Redesigning a minibinder against a Pseudonocardia FMN-binding protein

The target is a pyridoxamine 5'-phosphate oxidase-related FMN-binding protein from Pseudonocardia.

Target sequence: MADATGIANGTGIALTEEITERINGALAGKKPVTVTYVGLDDRPHMSLRGSTHVHGPDQLAIWVRHASGGIVDAIARNPAVGLLYRDSDSRTTYVFSGRAAVVDDEAVRSAVFDASPEPERDHDPDRKGVAVVVDLDEVKGGTVGGTQVSMSR

Starting binder: MSELEVNVEVNGAPVFEFDSREDLLDHYRAAIRFALAFAGGPVDEDEVEEAAERIYDLVAENDGYPYDIDISIRLRR

Co-folded model of the target and the binder:
């Protein structure tokens, strides 16, 4: 069993309560998560994704309102993604990397949509979009003066 | 020319807001630094600042709100 110190030394990924609160509250706190990925042009692309939330102990998820184009087409070819949470007010930063994929399973689609903040759900009431699940490979960061984490698969 | 190429693609209606222009630019600067580091390239702060202002201007030209957007950053010179 890894404790918080063991998680911080990279023995495995288990998203903490603090990280979960930060990620799940990012939109409401006006600190939307940045997602970066490799576009079809083989260049880095980025987007601000208000629907980003914790999906499991080592997973993040995003509801993407368009079923094709952009990130959807990109991750089908290259699933590598990075995510950044930043709150300059509290001097808190978490950096994530992992592998993203569209998950068609209806239970997963419903879980991801329902866990998305209300403003995001209101912009896709017919659920025309897709669930993107990120399997995390690395998580680093923390608050200046607080506990720092460094977890890797 | 050592400019970052910035493209803004609209993926839907805006669903979030920032308290001020400076808060939004600060967020864009952090995002651009992150994306440049993700791609393994150097992080030139003058280019970061210029790209952040360009993103802000492009977003404002579309409807004046930041939103769920794809931004392409080219690391080329």
């Amino acid at each position: 069993m890894a404790d918080a110190t063991g998680i911080a030394n990279g023995t495995g990924i288990a998203l903490t309560e603090e990280i979960t609160e930060r990620i799940n509250g990012a939109l409401a706190g006006k600190k939307p998560v940045t997602v970066t990925y490799v576009g079809l042009d083989d260049r880095p692309h980025m987007s601000l994704r208000g629907s980003t939330h914790v999906h499991g102990p080592d997973q993040l998820a995003i509801w993407v309102r368009h079923a094709s184009g952009g990130i959807v087409d990109a991750i089908a070819r290259n699933p590598a993604v990075g995510l950044l949470y930043r709150d300059s007010d509290s001097r808190t930063t978490y950096v994530f990397s992992g592998r993203a994929a569209v998950v068609d399973d209806e239970a997963v689609r419903s879980a991801v949509f329902d866990a998305s903040p209300e403003p995001e759900r209101d912009h896709d009431p017919d659920r025309k979009g897709v669930a993107v699940v990120v399997d995390l490979d690395e998580v680093k960061g923390g608050t200046v003066g607080g506990t720092q984490v460094s977890m890797s698969r | 020319m050592s400019e970052l190429e910035v493209n803004v693609e609209v993926n839907g209606a805006p669903v979030f807001e920032f308290d001020s222009r400076e808060d939004l630019l600060d967020h864009y600067r952090a995002a651009i630094r992150f994306a440049l580091a993700f791609a393994g390239g150097p992080v030139d702060e003058d280019e970061v600042e210029e790209a952040a202002e360009r993103i802000y201007d492009l977003v404002a030209e579309n409807d004046g709100y930041p939103y769920d957007i794809d931004i392409s950053i080219r690391l080329r010179r």

All structures and changes in binding described here are computed, and none is measured.

The first variant, Y28F/I69F/R76N, comes out level with the starting design in the prediction. On the binder's first helix, F28 rests against target L48, which the tyrosine only grazed, and loop residue N76 settles against target R43. Meanwhile F69, on the second strand, finds no steady partner, and binder I32 loses target M46. The starting design remains the current lead.

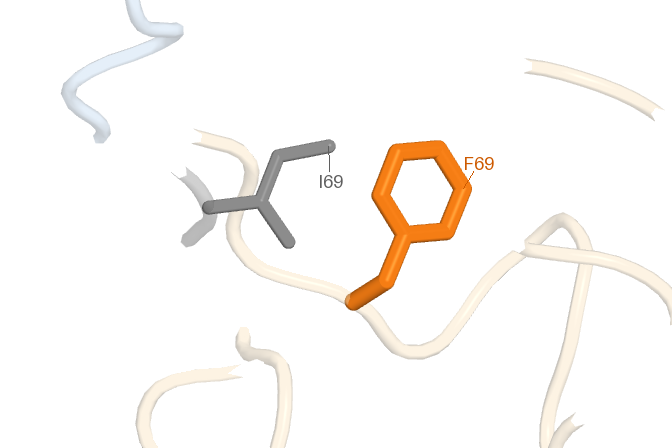
I69F, with the old binder laid onto the new pose and no target residue near enough to draw; close-ups show old side chains in gray, new ones in orange and target residues in blue. In every panel, a dashed line is a polar contact in that particular model; only those that persist from model to model count as bonds in the text.

N11E/V15T/F34H is expected to leave affinity about unchanged. In the binder's loop, E11 gives up a backbone hydrogen bond to target H66, while T15 keeps valine's packing and adds a hydrogen bond to target E120. On the first helix, H34 still lies against target G82, L83 and L84, losing V95 but hydrogen bonding to T36. A polar ring seems acceptable here, though the mutations are not kept.

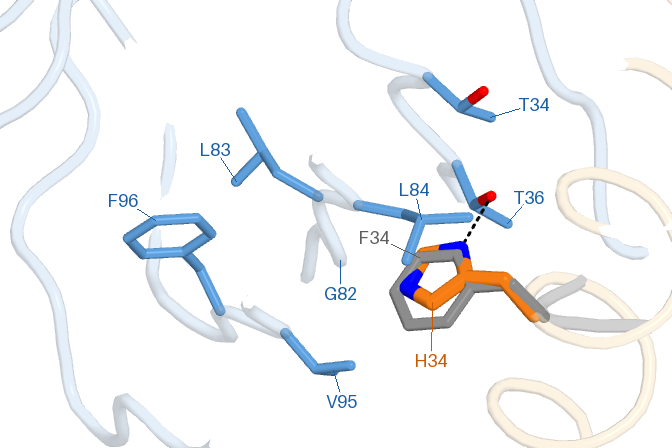
F34H with target T34, T36, G82, L83, L84, V95 and F96.

With F16W/A30K/F38M/I69R, the binder is expected to be much weaker, and it cannot be placed reliably on the target. In the current lead, F16 touches target L27, P32 and L48, and F38 covers target T36, Y37 and A80 through G82. Binder A30 sits against target R86, where lysine would bring like charges together. That repulsion or the loss of the flat F38 ring could be responsible, but the mutations cannot be separated.

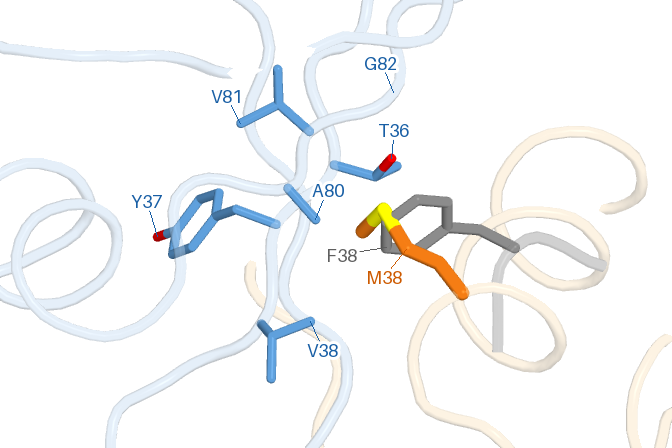
F38M with target T36, Y37, V38, A80, V81 and G82.

F16Q/H27I/A30I also falls far behind in the prediction, with no dependable bound structure. Binder H27, on the first helix, normally nestles against target K31, P32 and L48 and hydrogen bonds to the P32 backbone, which an isoleucine side chain cannot do. I30 adds branched bulk beside target R86, and Q16 removes an aromatic contact. Any of these may contribute.

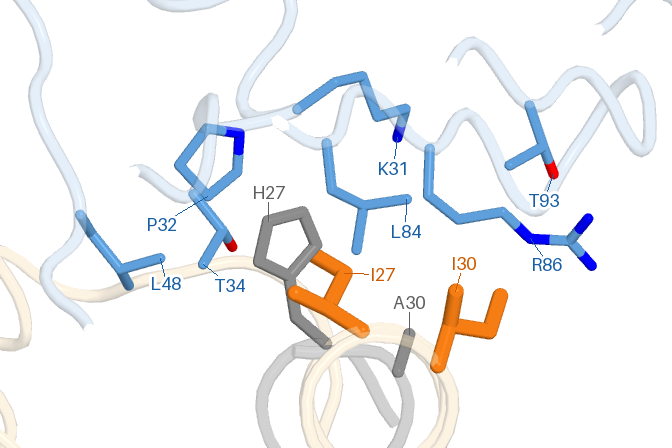
H27I and A30I near target K31, P32, T34, L48, L84 and R86.

F18W/D26E/D70E makes no clear difference to predicted binding. Loop residue W18 reaches target K30 as well as P32, and strand residue E70 keeps the salt bridge to target R49 while adding a hydrogen bond to Y37. The longer E26, however, loses the aspartate's salt bridge to target R86. Gains and losses may cancel, and the current lead stays.

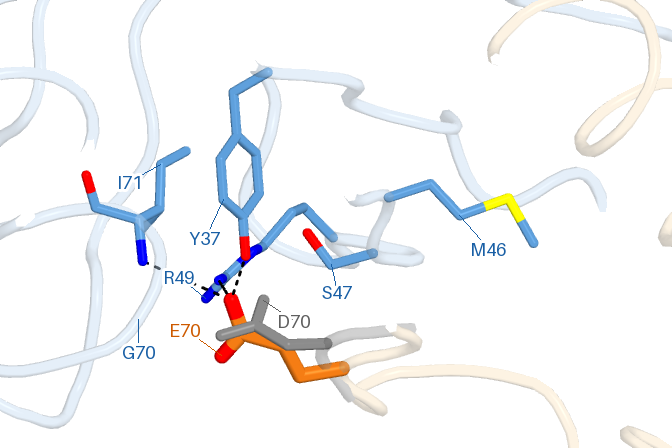
D70E with target Y37, M46, S47, R49, G70 and I71.

A13N/D26Y/I71R/S72T is expected to reduce affinity sharply. Binder I71 lies on target M46 and pairs with it backbone to backbone, whereas R71 hardly reaches it. T72 preserves serine's contacts with target H45, N13 slips off target H123, and Y26 trades the salt bridge with target R86 for a hydrogen bond and packing. The lost strand pairing is a plausible cause, since a long charged side chain is a poor partner for methionine.

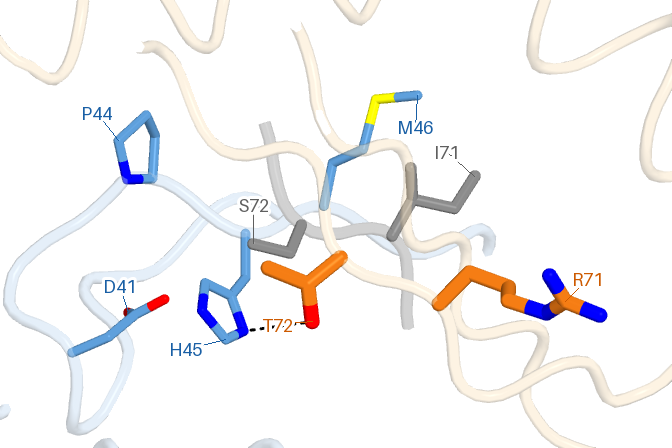
S72T and I71R with target D41, P44, H45 and M46.

A13I/V15T/F34M/L75A is expected to hurt a great deal. I13 gains a backbone hydrogen bond to target R65, and T15 behaves as before. M34 loses target V95, but so did the tolerated histidine. At the end of the second strand, A75 no longer reaches target P44. Binder H27 also loses its packing against target K31 and P32, and binder A30 leaves target R86. The helix may be seated differently, but the contacts single out no mutation.

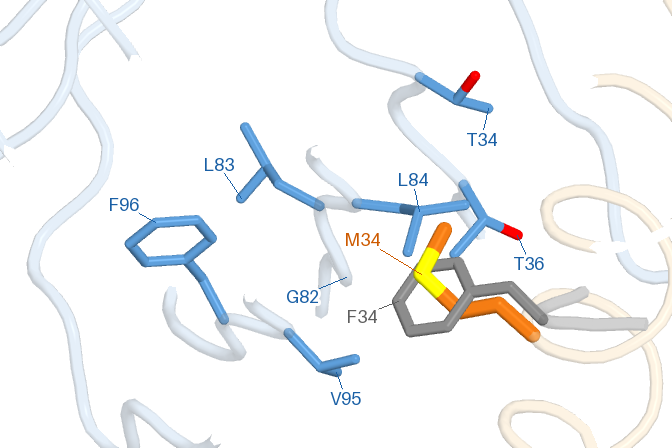
F34M with target T34, T36, G82, L83, L84, V95 and F96.

The prediction for A13L/V15L/D68E is roughly a tie with the current lead. All of these are loop positions. L13 loses target H123, L15 keeps target E120 and H123 but not P119, and E68 bridges to target R65 but no longer to R49. These contacts appear to have some slack, and nothing is carried forward.

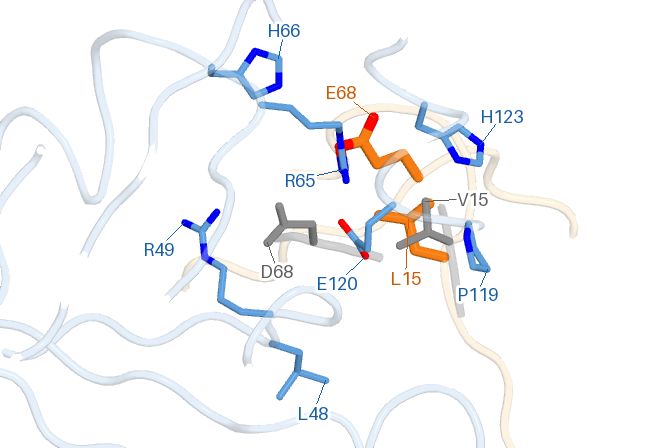
V15L and D68E near target L48, R49, R65, H66, P119, E120 and H123.

F38N/D46E/D68G is expected to be a far weaker binder, and no convincing complex emerges. Binder D46, on the second helix, has no steady target contact to lose. G68 removes the charge that paired with target R49 and R65, and N38 puts a small polar group where a ring covered the target's strands. Both variants that replace F38 fare badly, which suggests that the ring matters without isolating it.

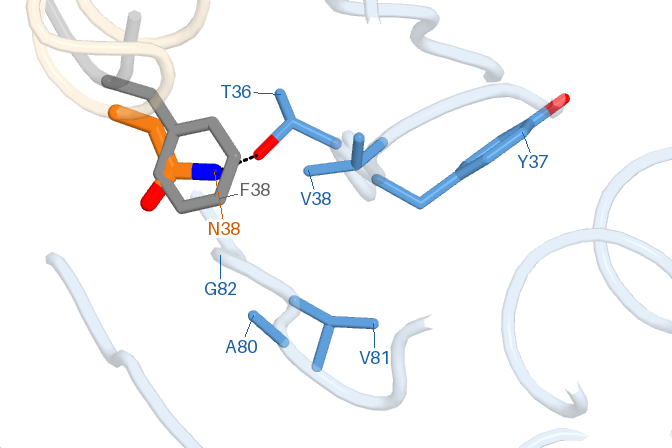
F38N with target T36, Y37, V38, A80, V81 and G82.

For F16Q/Y28I/I55V/R74Y, predicted affinity holds about steady, so the current lead is retained. Q16 touches target L27 and K30, leaving P32 and L48. Helix residues I28 and V55 lose only glancing contacts. Y74 lies against target R43 without arginine's like charge, while binder D70 loses its salt bridge to target R49. Because F16Q is tolerated here, H27I and A30I become the likelier causes of the earlier drop.

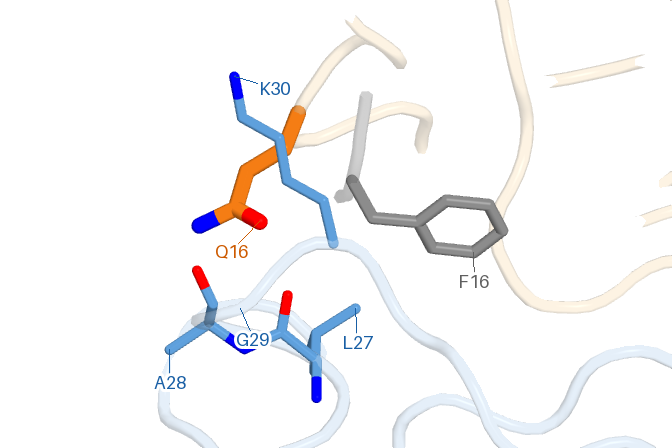
F16Q with target L27, A28, G29 and K30, the old binder laid onto the new pose.

D26G/A35F/D70E comes out far behind in the prediction, and its position on the target is uncertain. D70E was tolerated earlier, which points toward the helix mutations. Glycine at 26 removes the salt bridge to target R86 and tends to destabilize helices. Binder A35 sits directly against target M46, where a phenyl ring probably has no room.

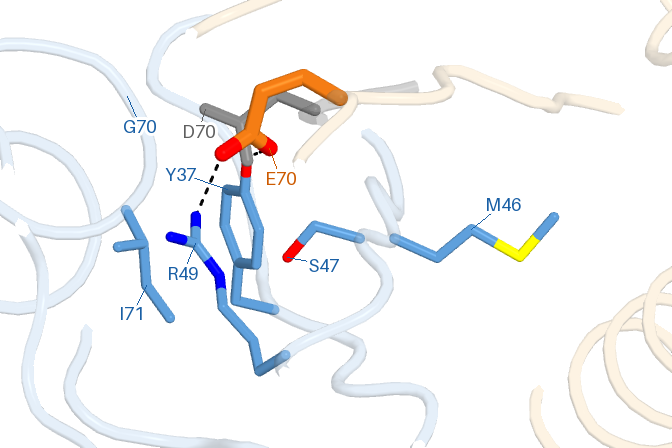
D70E alongside target Y37, M46, S47, R49, G70 and I71.

F18L/D26F/A31V/A35L is expected to reduce affinity greatly, again without a trustworthy docked structure. L18 replaces the ring on target P32, and F26 cannot form a salt bridge with target R86. Binder A31 faces target T34 and M46, and binder A35 also faces M46. Enlarging both alanines may hold the helix away from the target.

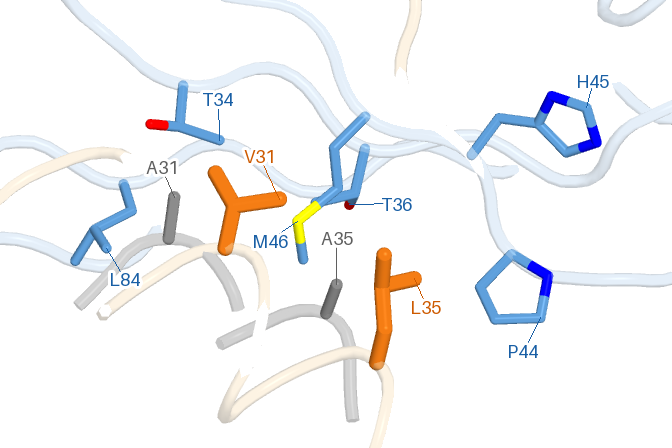
A31V and A35L with target T34, T36, P44, H45, M46 and L84.

D26N/A31Y/F34Q/I73R yields a large predicted loss and no well-defined binding mode. N26 drops the charge facing target R86, Y31 puts a large ring into an alanine's space, and Q34 removes the ring on target L84 and its neighbors. R73 brings charge to a strand position that touched target M46. With so much disturbed, no single cause can be named.

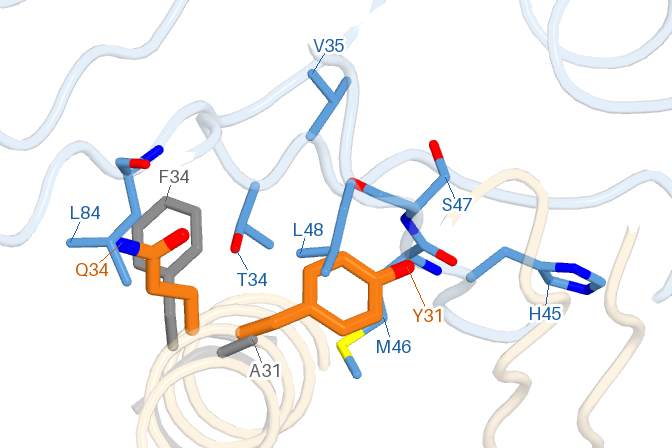
F34Q and A31Y near target T34, V35, H45, M46, S47, L48 and L84, the variant laid onto the earlier design's pose.

N11E/A13P/S72A/I73L is expected to enhance affinity and becomes the current lead. E11 forms a salt bridge with target R65, and P13 adds a backbone hydrogen bond to its packing on target H123. A72 still touches target H45 without serine's hydrogen bond. L73 packs against target P44 instead of M46, and its backbone hydrogen bond to P44 is absent in this model. Proline may stiffen the loop usefully, but the credit belongs to the set, especially as N11E appeared earlier without a gain.

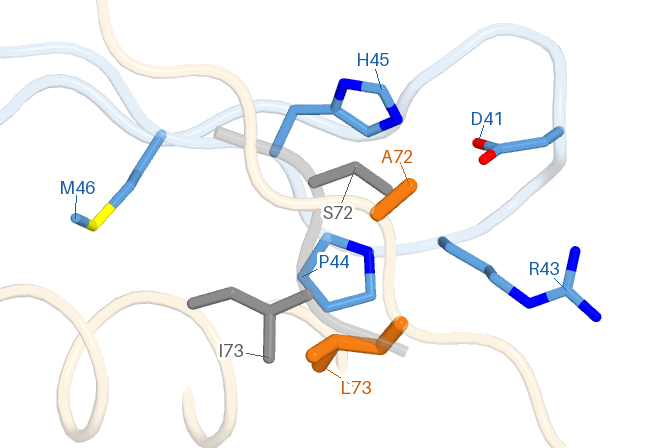
I73L and S72A with target D41, R43, P44, H45 and M46.

Built on that design, A31S/G41L/L75R comes out ahead in the prediction and takes over as the current lead. S31 keeps alanine's packing against target T34 and M46 and adds a hydrogen bond to T34, so a hydroxyl seems small enough for this tight spot. In the loop after the first helix, L41 reaches target P44, where glycine made no steady contact. R75 gives up only a faint touch on target R43. Either new contact could explain the gain.

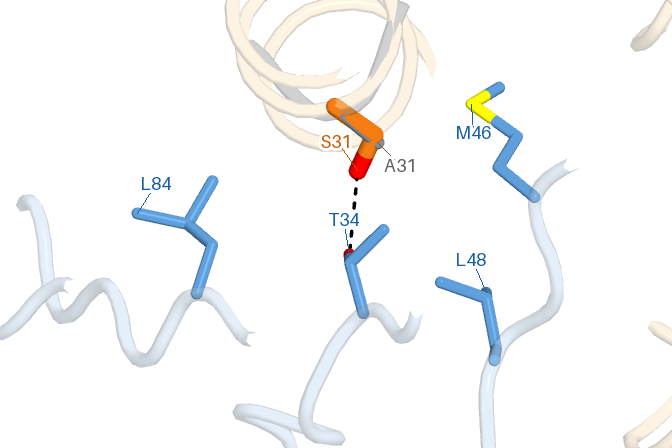
A31S with target T34, M46, L48 and L84.

N7D/D19E/S31N is expected to be a weaker binder than the current lead and is not kept. Position 7, on the first strand, has no steady target contact either way. The longer E19 loses the loop's salt bridge to target K30. N31 retains serine's contacts, but binder H27 loses its packing on target K31 and its hydrogen bond to the target P32 backbone. The larger asparagine may nudge the helix, or the lost salt bridge may be to blame.

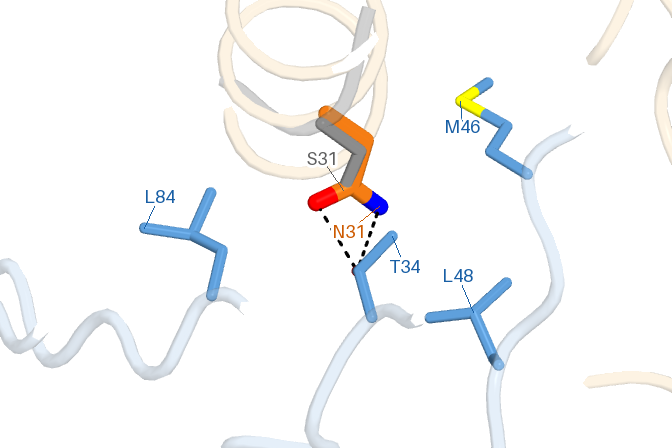
S31N with target T34, M46, L48 and L84.

The best design overall is therefore N11E/A13P/A31S/G41L/S72A/I73L/L75R, which is expected to bind more strongly than the start and has a confidently predicted interface.

Final binder: MSELEVNVEVEGPPVFEFDSREDLLDHYRASIRFALAFAGLPVDEDEVEEAAERIYDLVAENDGYPYDIDIALRRRR

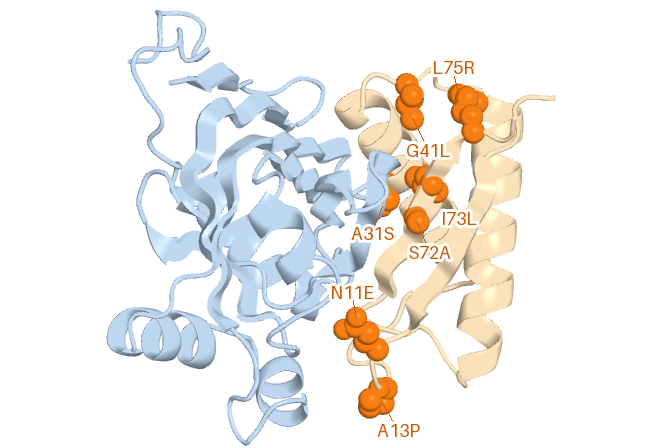
The whole final complex, with the target in pale blue, the binder in pale orange and side chains that differ from the start as orange spheres.

The predictions favor a binder whose first helix fits closely against the target's strands. That means a ring at binder position 34, over target G82 through L84, and phenylalanine at 38, over target T36 and A80 through G82. Binder positions 30, 31 and 35 are best kept small, with serine at 31 hydrogen bonding to target T34. Binder H27 holds the backbone of target P32, while D19 and D26 pair with target K30 and R86.

Beside the helix, the models favor a nonpolar strand, with binder I71 and L73 hydrogen bonded through their backbones to target M46 and P44 in the final complex. Binder L41 also covers target P44, and P13 and V15 meet target H123. Salt bridges to target R49 and R65 look less essential. In the final model, binder E11 reaches target R65 through a backbone hydrogen bond, and binder D70 bonds to target Y37 and H45 instead of R49.

The predictions argue against bulk at binder positions 30, 31 and 35, arginine at 71 or 73, and giving up H27 or F38, though each of these warnings rests on variants carrying several mutations at once.